# Fitting a minibinder to a LytTR family domain

The starting design is a 74-residue helical minibinder that lays its second and third helices across the strands and adjoining loops of its target, a LytTR family DNA-binding domain-containing protein from Spirosomataceae. All structures and effects on binding described here are computed, not measured.

Target sequence: MESYSSYSVKQATRATAASYSPTLQGTDIAIYIMGQIQWLSPDEITCLEGEGNYTYVYTCRGKRFLVSRTLKSLTEHLNDTFLRVHKSYIVNTGYIVDRIDDDRVIRLVCGKEVVVARRKIKEIAELLNLYQGRISA

Starting design: QYSPLFLRIMREFAPAIRLAAELARRGNTKAFHKLMKLNRAEFRRRGGSPENEDELVQVLIDMWNAAEEAQQQQ

Structure prediction before any mutation:
């Protein structure tokens, strides 16, 4: 369907932006591969890693995708299980498998390790304790 | 369904598109981001507009993602 243009990419972004912050449900993210859209659910995302104006989106199946959107721009698609732990990292707390080095590093189910910003370590640790208490093993 | 701009990009930037796939197979993100920067500059030198430059970037990203996905099937 894609008659390619920046309009097509922005059209997909406009559609998701029209959903007022869906109170923690999140919305699918368009991933373009060879001119076709794959829709990625936030529930499949383990973490996001910003790189300048681009973001790598990691999935629970061990894949990652590069999208031409900033980390901040992608936040509108995410739900309340996601936590910004570093200027370059947002993690999905539902996929954390280990908290390492006094909460300075978080390991995700896919094996990726993410650094927590020094100034956020205490805040993130407290939030993670609340989330893990809510899930209750 | 490909736009005239997309077809022109595929034709004129084929070496960059092939290199994007190769860099993805090597996992070389640093070189890939440099490739994007260099080819954005080349696109501008050839008279490309800022709006159409985004399409070049998206083509390179599409190739990177496709090549990474093919490797993830192992």
């Amino acid at each position: 369907m894609e008659s390619y243009s920046s309009y097509s990419v922005k059209q997909a972004t406009r559609a998701t932006a029209a959903s007022y912050s869906p109170t923690l449900q999140g919305t699918d993210i368009a991933i373009y591969i060879m001119g076709q859209i794959q829709w990625l659910s936030p529930d499949e995302i383990t973490c996001l890693e910003g790189e300048g104006n681009y973001t790598y989106v990691y999935t629970c199946r061990g894949k990652r995708f590069l999208v031409s959107r900033t980390l901040k721009s992608l936040t509108e698609h995410l739900n309340d299980t996601f936590l910004r732990v570093h200027k370059s990292y947002i993690v999905n707390t539902g996929y954390i498998v280990d908290r390492i080095d006094d909460d300075r590093v978080i390991r995700l189910v896919c094996g990726k390790e993410v650094v927590v910003a020094r100034r956020k370590i205490k805040e993130i640790a407290e939030l993670l304790n609340l989330y893990q208490g809510r899930i209750s093993a | 369904q490909y736009s005239p701009l997309f077809l022109r990009i595929m034709r004129e930037f084929a070496p960059a598109i092939r290199l994007a796939a190769e860099l993805a197979r090597r996992g070389n993100t640093k070189a890939f981001h440099k490739l994007m920067k260099l080819n954005r500059a080349e696109f501008r030198r050839r008279g490309g507009s800022p709006e159409n430059e985004d399409e070049l970037v998206q083509v390179l990203i599409d190739m990177w993602n496709a090549a990474e996905e093919a490797q993830q099937q192992q």

On binder helix 2, Thr29, Phe32, His33, Met36 and Arg40 cover a target patch formed by Glu51, Tyr54, Tyr56 and Leu66. Helix 3 adds Val57 and Ile61 to that patch, while its Asp62 and Asn65 hydrogen-bond to the target backbone. Further along, binder Glu68 and Glu69 form salt bridges with target Arg64 and Lys63, respectively.

Each design is made from the template, meaning the best design so far, and is compared with it.

## p.Glu55Leu + p.Asn65Ser

Problem: How do these replacements affect binding?

Solution: Unfavourably: predicted binding suffers, and the template stays. Binder Glu55 has no steady target contact, but Asn65 rests against target Ile33 and Phe65 and hydrogen-bonds to the Leu66 backbone. Serine may be too short to keep that bond, although the variant cannot be placed reliably and either replacement could be responsible.

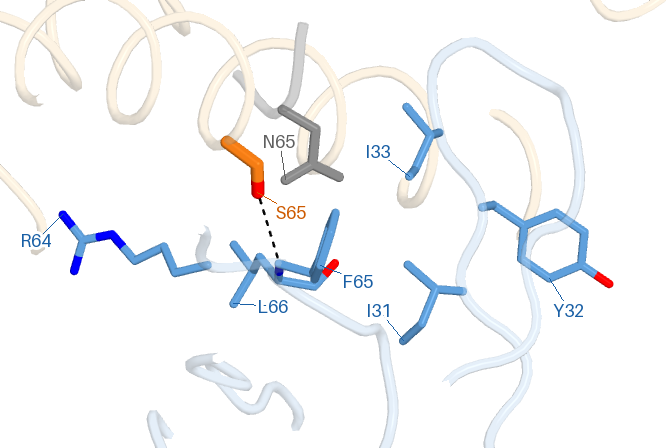
Binder p.Asn65Ser near target Ile33, Phe65 and Leu66, with the old side chain gray, the new one orange and target residues blue. Each close-up shows one of several predicted models, with close polar atoms joined by dashes; some don't hold up in repeat predictions, and the text doesn't count them.

## p.Phe6Ile + p.Glu68Leu

Problem: Does this variant hold the target more tightly?

Solution: Seemingly not; its predicted grip loosens, and it is set aside. Binder Phe6, on helix 1, makes no lasting contact, whereas Glu68 lies against target Arg64 in a salt bridge. Uncharged leucine cannot supply that pairing, a plausible cause, though no dependable pose emerges to confirm it.

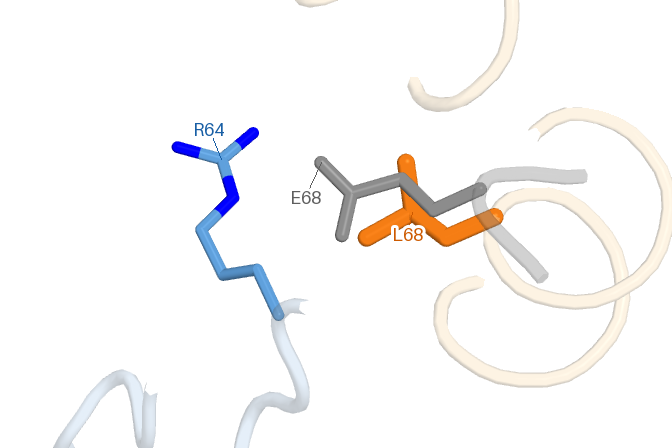
Binder p.Glu68Leu beside target Arg64.

## p.Asp54Asn + p.Glu68Phe

Problem: What happens to binding with this pair?

Solution: It is predicted to weaken, so the template stands. Binder Asp54 has no regular target partner, and phenylalanine at 68 removes the charge facing target Arg64. Aromatic rings can stack on arginine, but the variant's placement is too uncertain to show any such compensation.

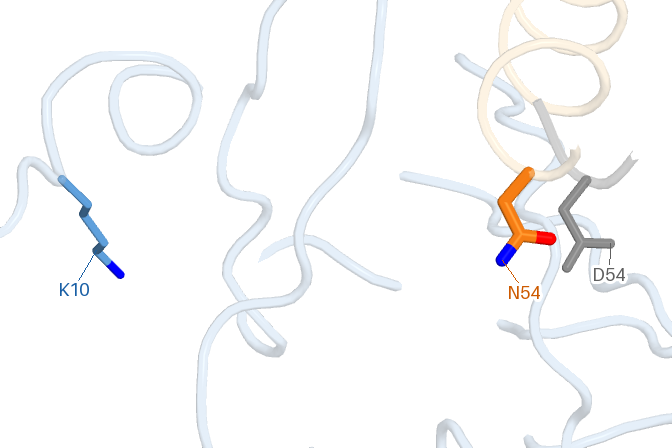
Binder p.Asp54Asn with target Lys10.

## p.Ser3Asn + p.Glu69Arg

Problem: How does predicted affinity change?

Solution: It holds roughly steady, and the template is retained. Binder position 3, in a loop, engages the target with neither side chain. Position 69 trades its salt bridge to target Lys63 for a like charge nearby, while binder His33 gains contact with target Leu66. The bridge may be worth little, as is common for ion pairs exposed to water.

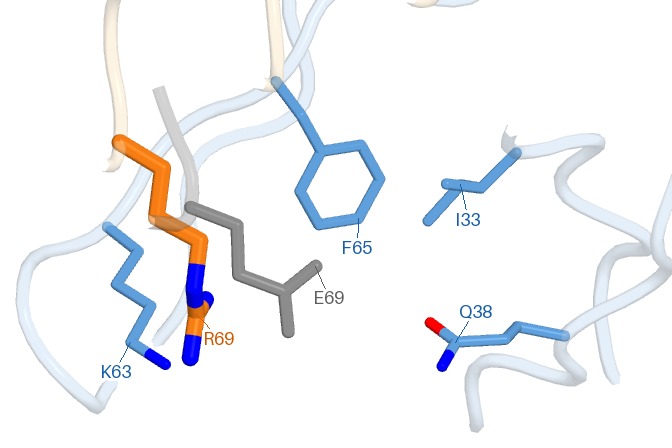
Binder p.Glu69Arg near target Ile33, Gln38, Lys63 and Phe65.

## p.Phe6Arg + p.Thr29Asp

Problem: What is the effect of these replacements on binding?

Solution: Favourable: predicted binding improves, and this design becomes the template. Binder Thr29 simply leans on target Tyr56; Asp29 keeps that contact, hydrogen-bonds to the tyrosine and forms a salt bridge with target Arg64. Binder Arg6 only grazes target Gly35. Elsewhere, binder Trp64 and Asn65 lose their packing against target Tyr56 and Ile33, respectively. The new carboxylate, suited to both a hydroxyl and a positive charge, is the likelier contributor, but it is not tested alone.

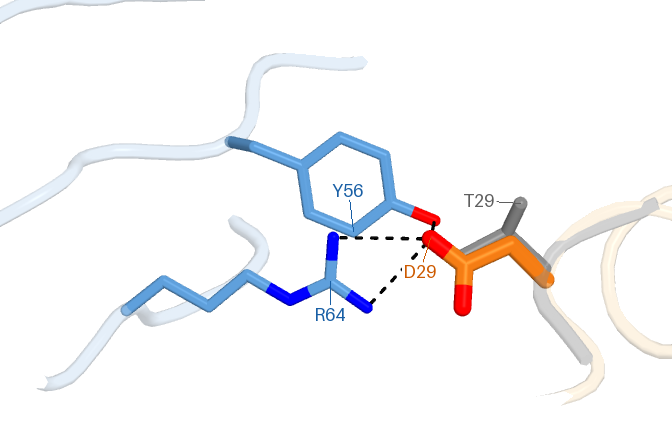
Binder p.Thr29Asp with target Tyr56 and Arg64.

## p.His33Phe + p.Ile61Met

Problem: Does this design grip the target more firmly?

Solution: Seemingly not; its modelled hold slackens, and the template stays. At binder position 33, phenylalanine gives up histidine's hydrogen bond to target Tyr56, still touches Glu51, Tyr56 and Leu66, and adds Tyr54. Binder Met61 keeps isoleucine's contacts with target Tyr54, Leu66 and Ser68 and also reaches Val67. Broader contact does not explain the loss; perhaps flexible methionine costs more to hold in place than branched isoleucine.

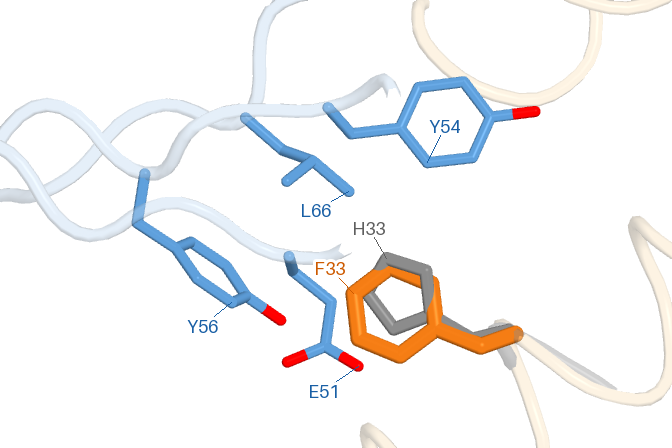
Binder p.His33Phe among target Glu51, Tyr54, Tyr56 and Leu66, with the old binder laid onto the new pose.

## p.His33Phe + p.Arg40Lys

Problem: What happens to binding if we go with this pairing?

Solution: It is predicted to improve, and both replacements enter the template. Binder Phe33 again exchanges the hydrogen bond for wider packing that includes target Tyr54. Binder Lys40 merely brushes that tyrosine, to which Arg40 donates a hydrogen bond. A nonpolar ring plausibly suits this largely aromatic patch. That casts suspicion on Met61 in the previous design, although Lys40 could also be helping here.

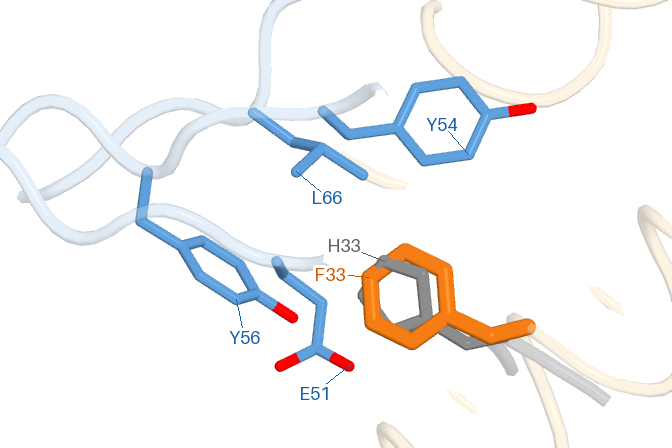
Binder p.His33Phe with target Glu51, Tyr54, Tyr56 and Leu66.

## p.Phe33Arg + p.Val57Leu

Problem: What change in predicted affinity results?

Solution: It falls sharply, and the design is dropped. In the template, binder Phe33 covers target Glu51, Tyr54, Tyr56 and Leu66, and binder Val57 meets Tyr54 too. The variant has no trustworthy pose. Arginine may bury a charge among nonpolar surfaces despite the nearby glutamate, and the larger leucine may crowd the tyrosine.

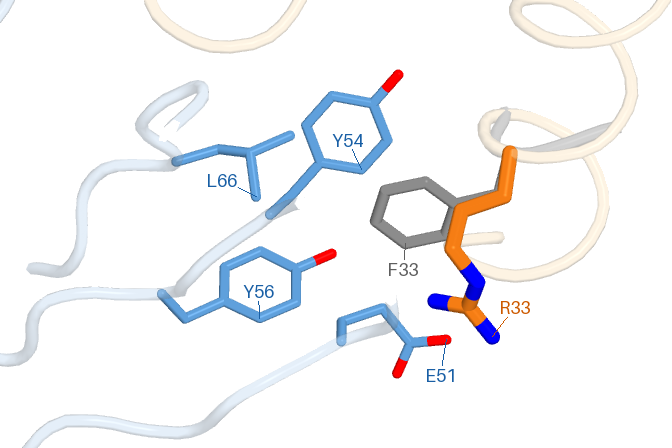
Binder p.Phe33Arg near target Glu51, Tyr54, Tyr56 and Leu66, with the variant laid onto the earlier design's pose.

## p.Asn52Asp

Problem: How does this single replacement affect binding?

Solution: Favourably: computed binding improves, giving a new template. Neither side chain at this helix 3 position touches the target consistently, so contacts do not explain the gain. Aspartate might stabilise the start of the helix, where negative charge is often welcome.

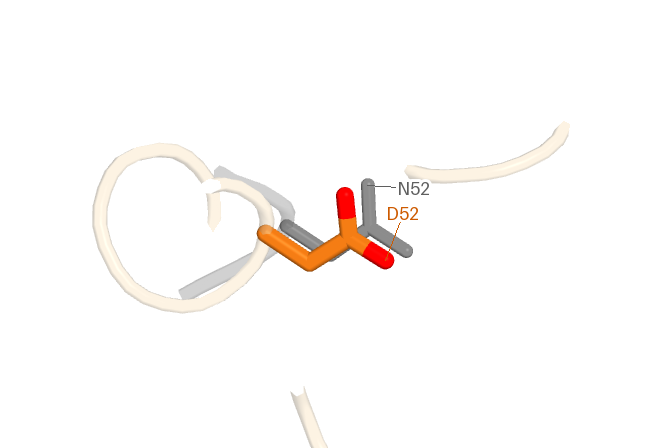
Binder p.Asn52Asp, with no target residue close enough to draw.

## p.Met36Tyr + p.Ile61Tyr

Problem: Does this variant hold on more tightly?

Solution: Seemingly not; its predicted grip loosens greatly, and neither replacement is kept. Binder Met36 and Ile61 both sit against target Tyr54, with Ile61 also meeting target Leu66 and Ser68. Bulky, rigid rings may overfill this space, though the variant settles into no convincing arrangement.

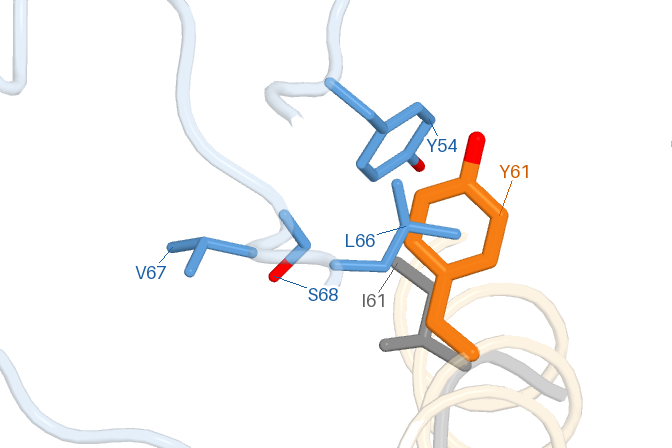
Binder p.Ile61Tyr near target Tyr54, Leu66, Val67 and Ser68.

## p.Gln71Ala

Problem: What happens to binding with alanine here?

Solution: Very little; predicted binding is roughly unchanged, and the template keeps Gln71. Neither residue makes steady contact with the target, so trimming this helix 3 side chain apparently costs the interface nothing.

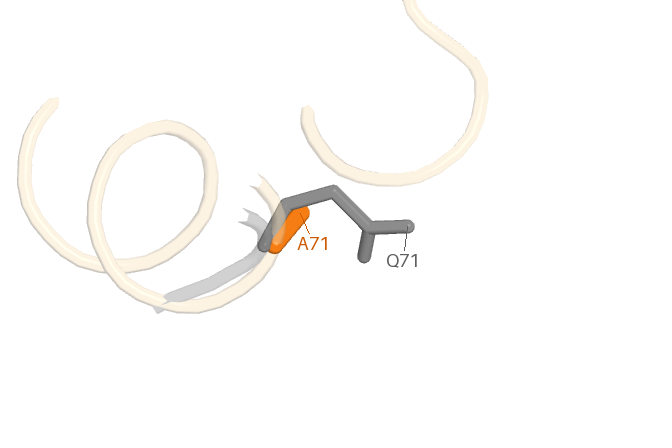
Binder p.Gln71Ala, with no target residue within drawing range.

## p.Asn65Thr + p.Glu68Asp

Problem: How does predicted affinity respond?

Solution: It falls, and the template stands. Binder Thr65 lacks asparagine's hydrogen bond to the target Leu66 backbone and only skims Phe65 and Leu66. Binder Asp68 keeps the salt bridge to target Arg64 but loses glutamate's packing against it. Binder Asp62 also shifts from target Tyr32 toward Met34, bonding to its backbone. Both replacements look conservative, which suggests that reach and geometry matter alongside polarity and charge.

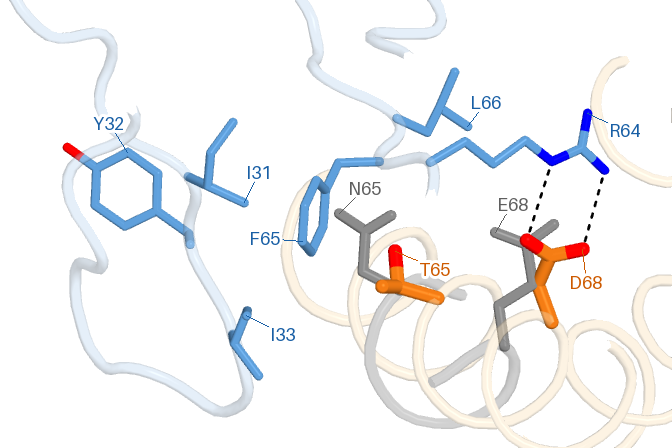
Binder p.Asn65Thr + p.Glu68Asp with target Ile33, Arg64, Phe65 and Leu66.

## p.Asp29Trp

Problem: What effect does tryptophan have on binding?

Solution: A strongly unfavourable one: predicted binding suffers badly, and Asp29 stays. Binder Trp29 spreads over target Glu51, Tyr56 and Leu66 but forfeits aspartate's hydrogen bond to Tyr56 and salt bridge to Arg64. Target Tyr56 loses contact with binder Phe33 and bonds to binder Trp64 and Glu68 instead. The added surface apparently cannot repay the lost polar pairing.

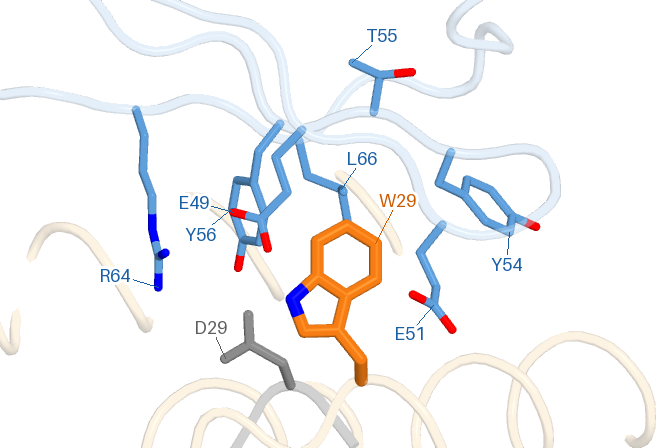
Binder p.Asp29Trp among target Glu51, Tyr54, Tyr56, Arg64 and Leu66.

## p.Asp29Tyr

Problem: Does tyrosine give a tighter hold?

Solution: Seemingly not; the modelled grip is far looser, and the template is unchanged. Binder Tyr29 rests only on target Glu51, abandoning Tyr56 and Arg64, and binder Phe33 again parts from target Tyr56. Both aromatic replacements are tested alone, which supports a preference for a small acidic residue here.

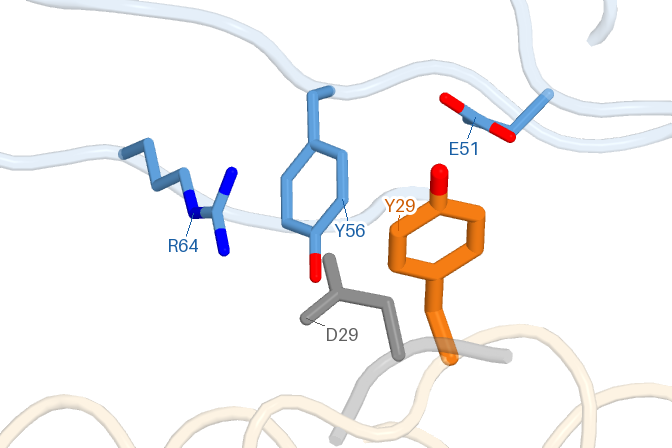
Binder p.Asp29Tyr with target Glu51, Tyr56 and Arg64.

## p.Lys40Trp + p.Gln72Lys

Problem: What becomes of binding with these replacements?

Solution: It is predicted to get much weaker, so neither is carried forward. Binder Trp40 loses lysine's faint contact with target Tyr54. Binder position 72 swaps a light touch on target Lys63 for a hydrogen bond to the Gly62 backbone, and binder Trp64 gains a bond to target Tyr56. These shifts do not account for so large a loss; bulk at 40 or positive charge near target Lys63 and Arg64 may contribute.

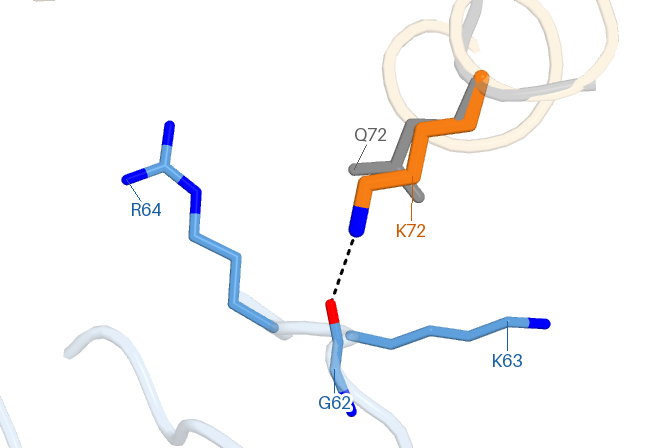
Binder p.Gln72Lys near target Gly62, Lys63 and Arg64, with the old binder laid onto the new pose.

## p.Met36Glu + p.Glu68Lys

Problem: What does this pair do to predicted affinity?

Solution: It drops steeply, and the template stays. No reliable complex is obtained, so any explanation is tentative. Binder Glu36 puts a charge where methionine lies against target Tyr54, and binder Lys68 would turn attraction to target Arg64 into repulsion.

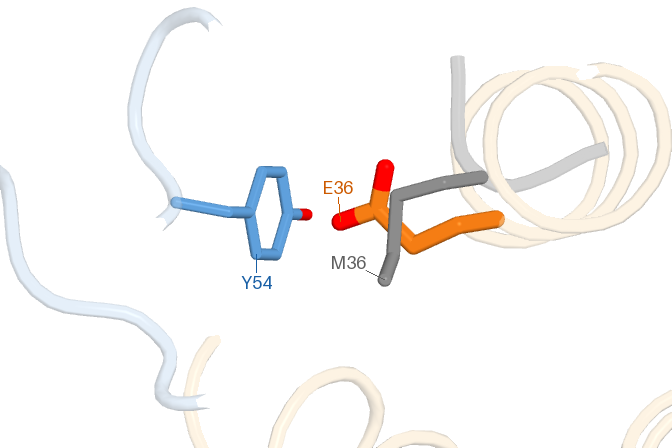
Binder p.Met36Glu beside target Tyr54.

## What this target wants from a binder

The best design carries p.Phe6Arg + p.Thr29Asp + p.His33Phe + p.Arg40Lys + p.Asn52Asp. It is predicted to bind far better than the starting design, through a confidently modelled interface.

Final sequence: QYSPLRLRIMREFAPAIRLAAELARRGNDKAFFKLMKLNKAEFRRRGGSPEDEDELVQVLIDMWNAAEEAQQQQ

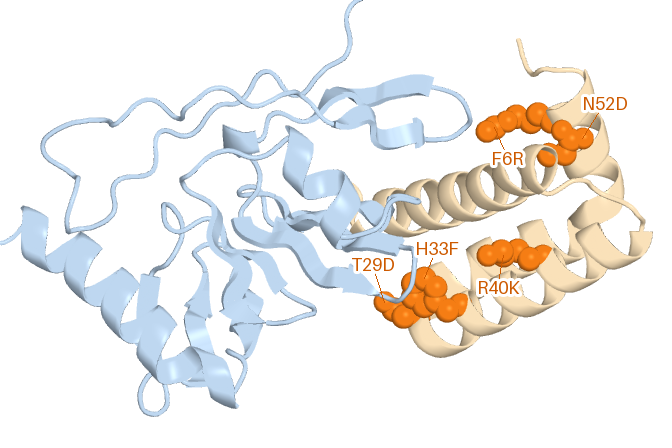
The whole final complex, with the target pale blue, the binder pale orange and side chains that differ from the start as orange spheres.

The predictions favor a nonpolar centre over target Tyr54, Tyr56 and Leu66: aromatic rings at binder positions 32, 33 and 64, with Met36, Val57 and Ile61 alongside. Designs that bring charge to 33 or 36, or larger side chains to 36, 57 or 61, fare worse, though always as paired replacements.

Around that centre, they favor polar groups of suitable reach. Binder Asp29, linking target Tyr56 and Arg64, has the clearest support. Binder Glu68 also pairs with Arg64, while binder Asn65 and Asp62 hold the target backbone at Leu66 and Gly35. Binder Asp52 helps without steady contact, and positions 3, 69 and 71 appear tolerant. The predictions argue against aromatic bulk at 29, giving up the backbone bond at 65, and shortening, neutralising or reversing the acid at 68.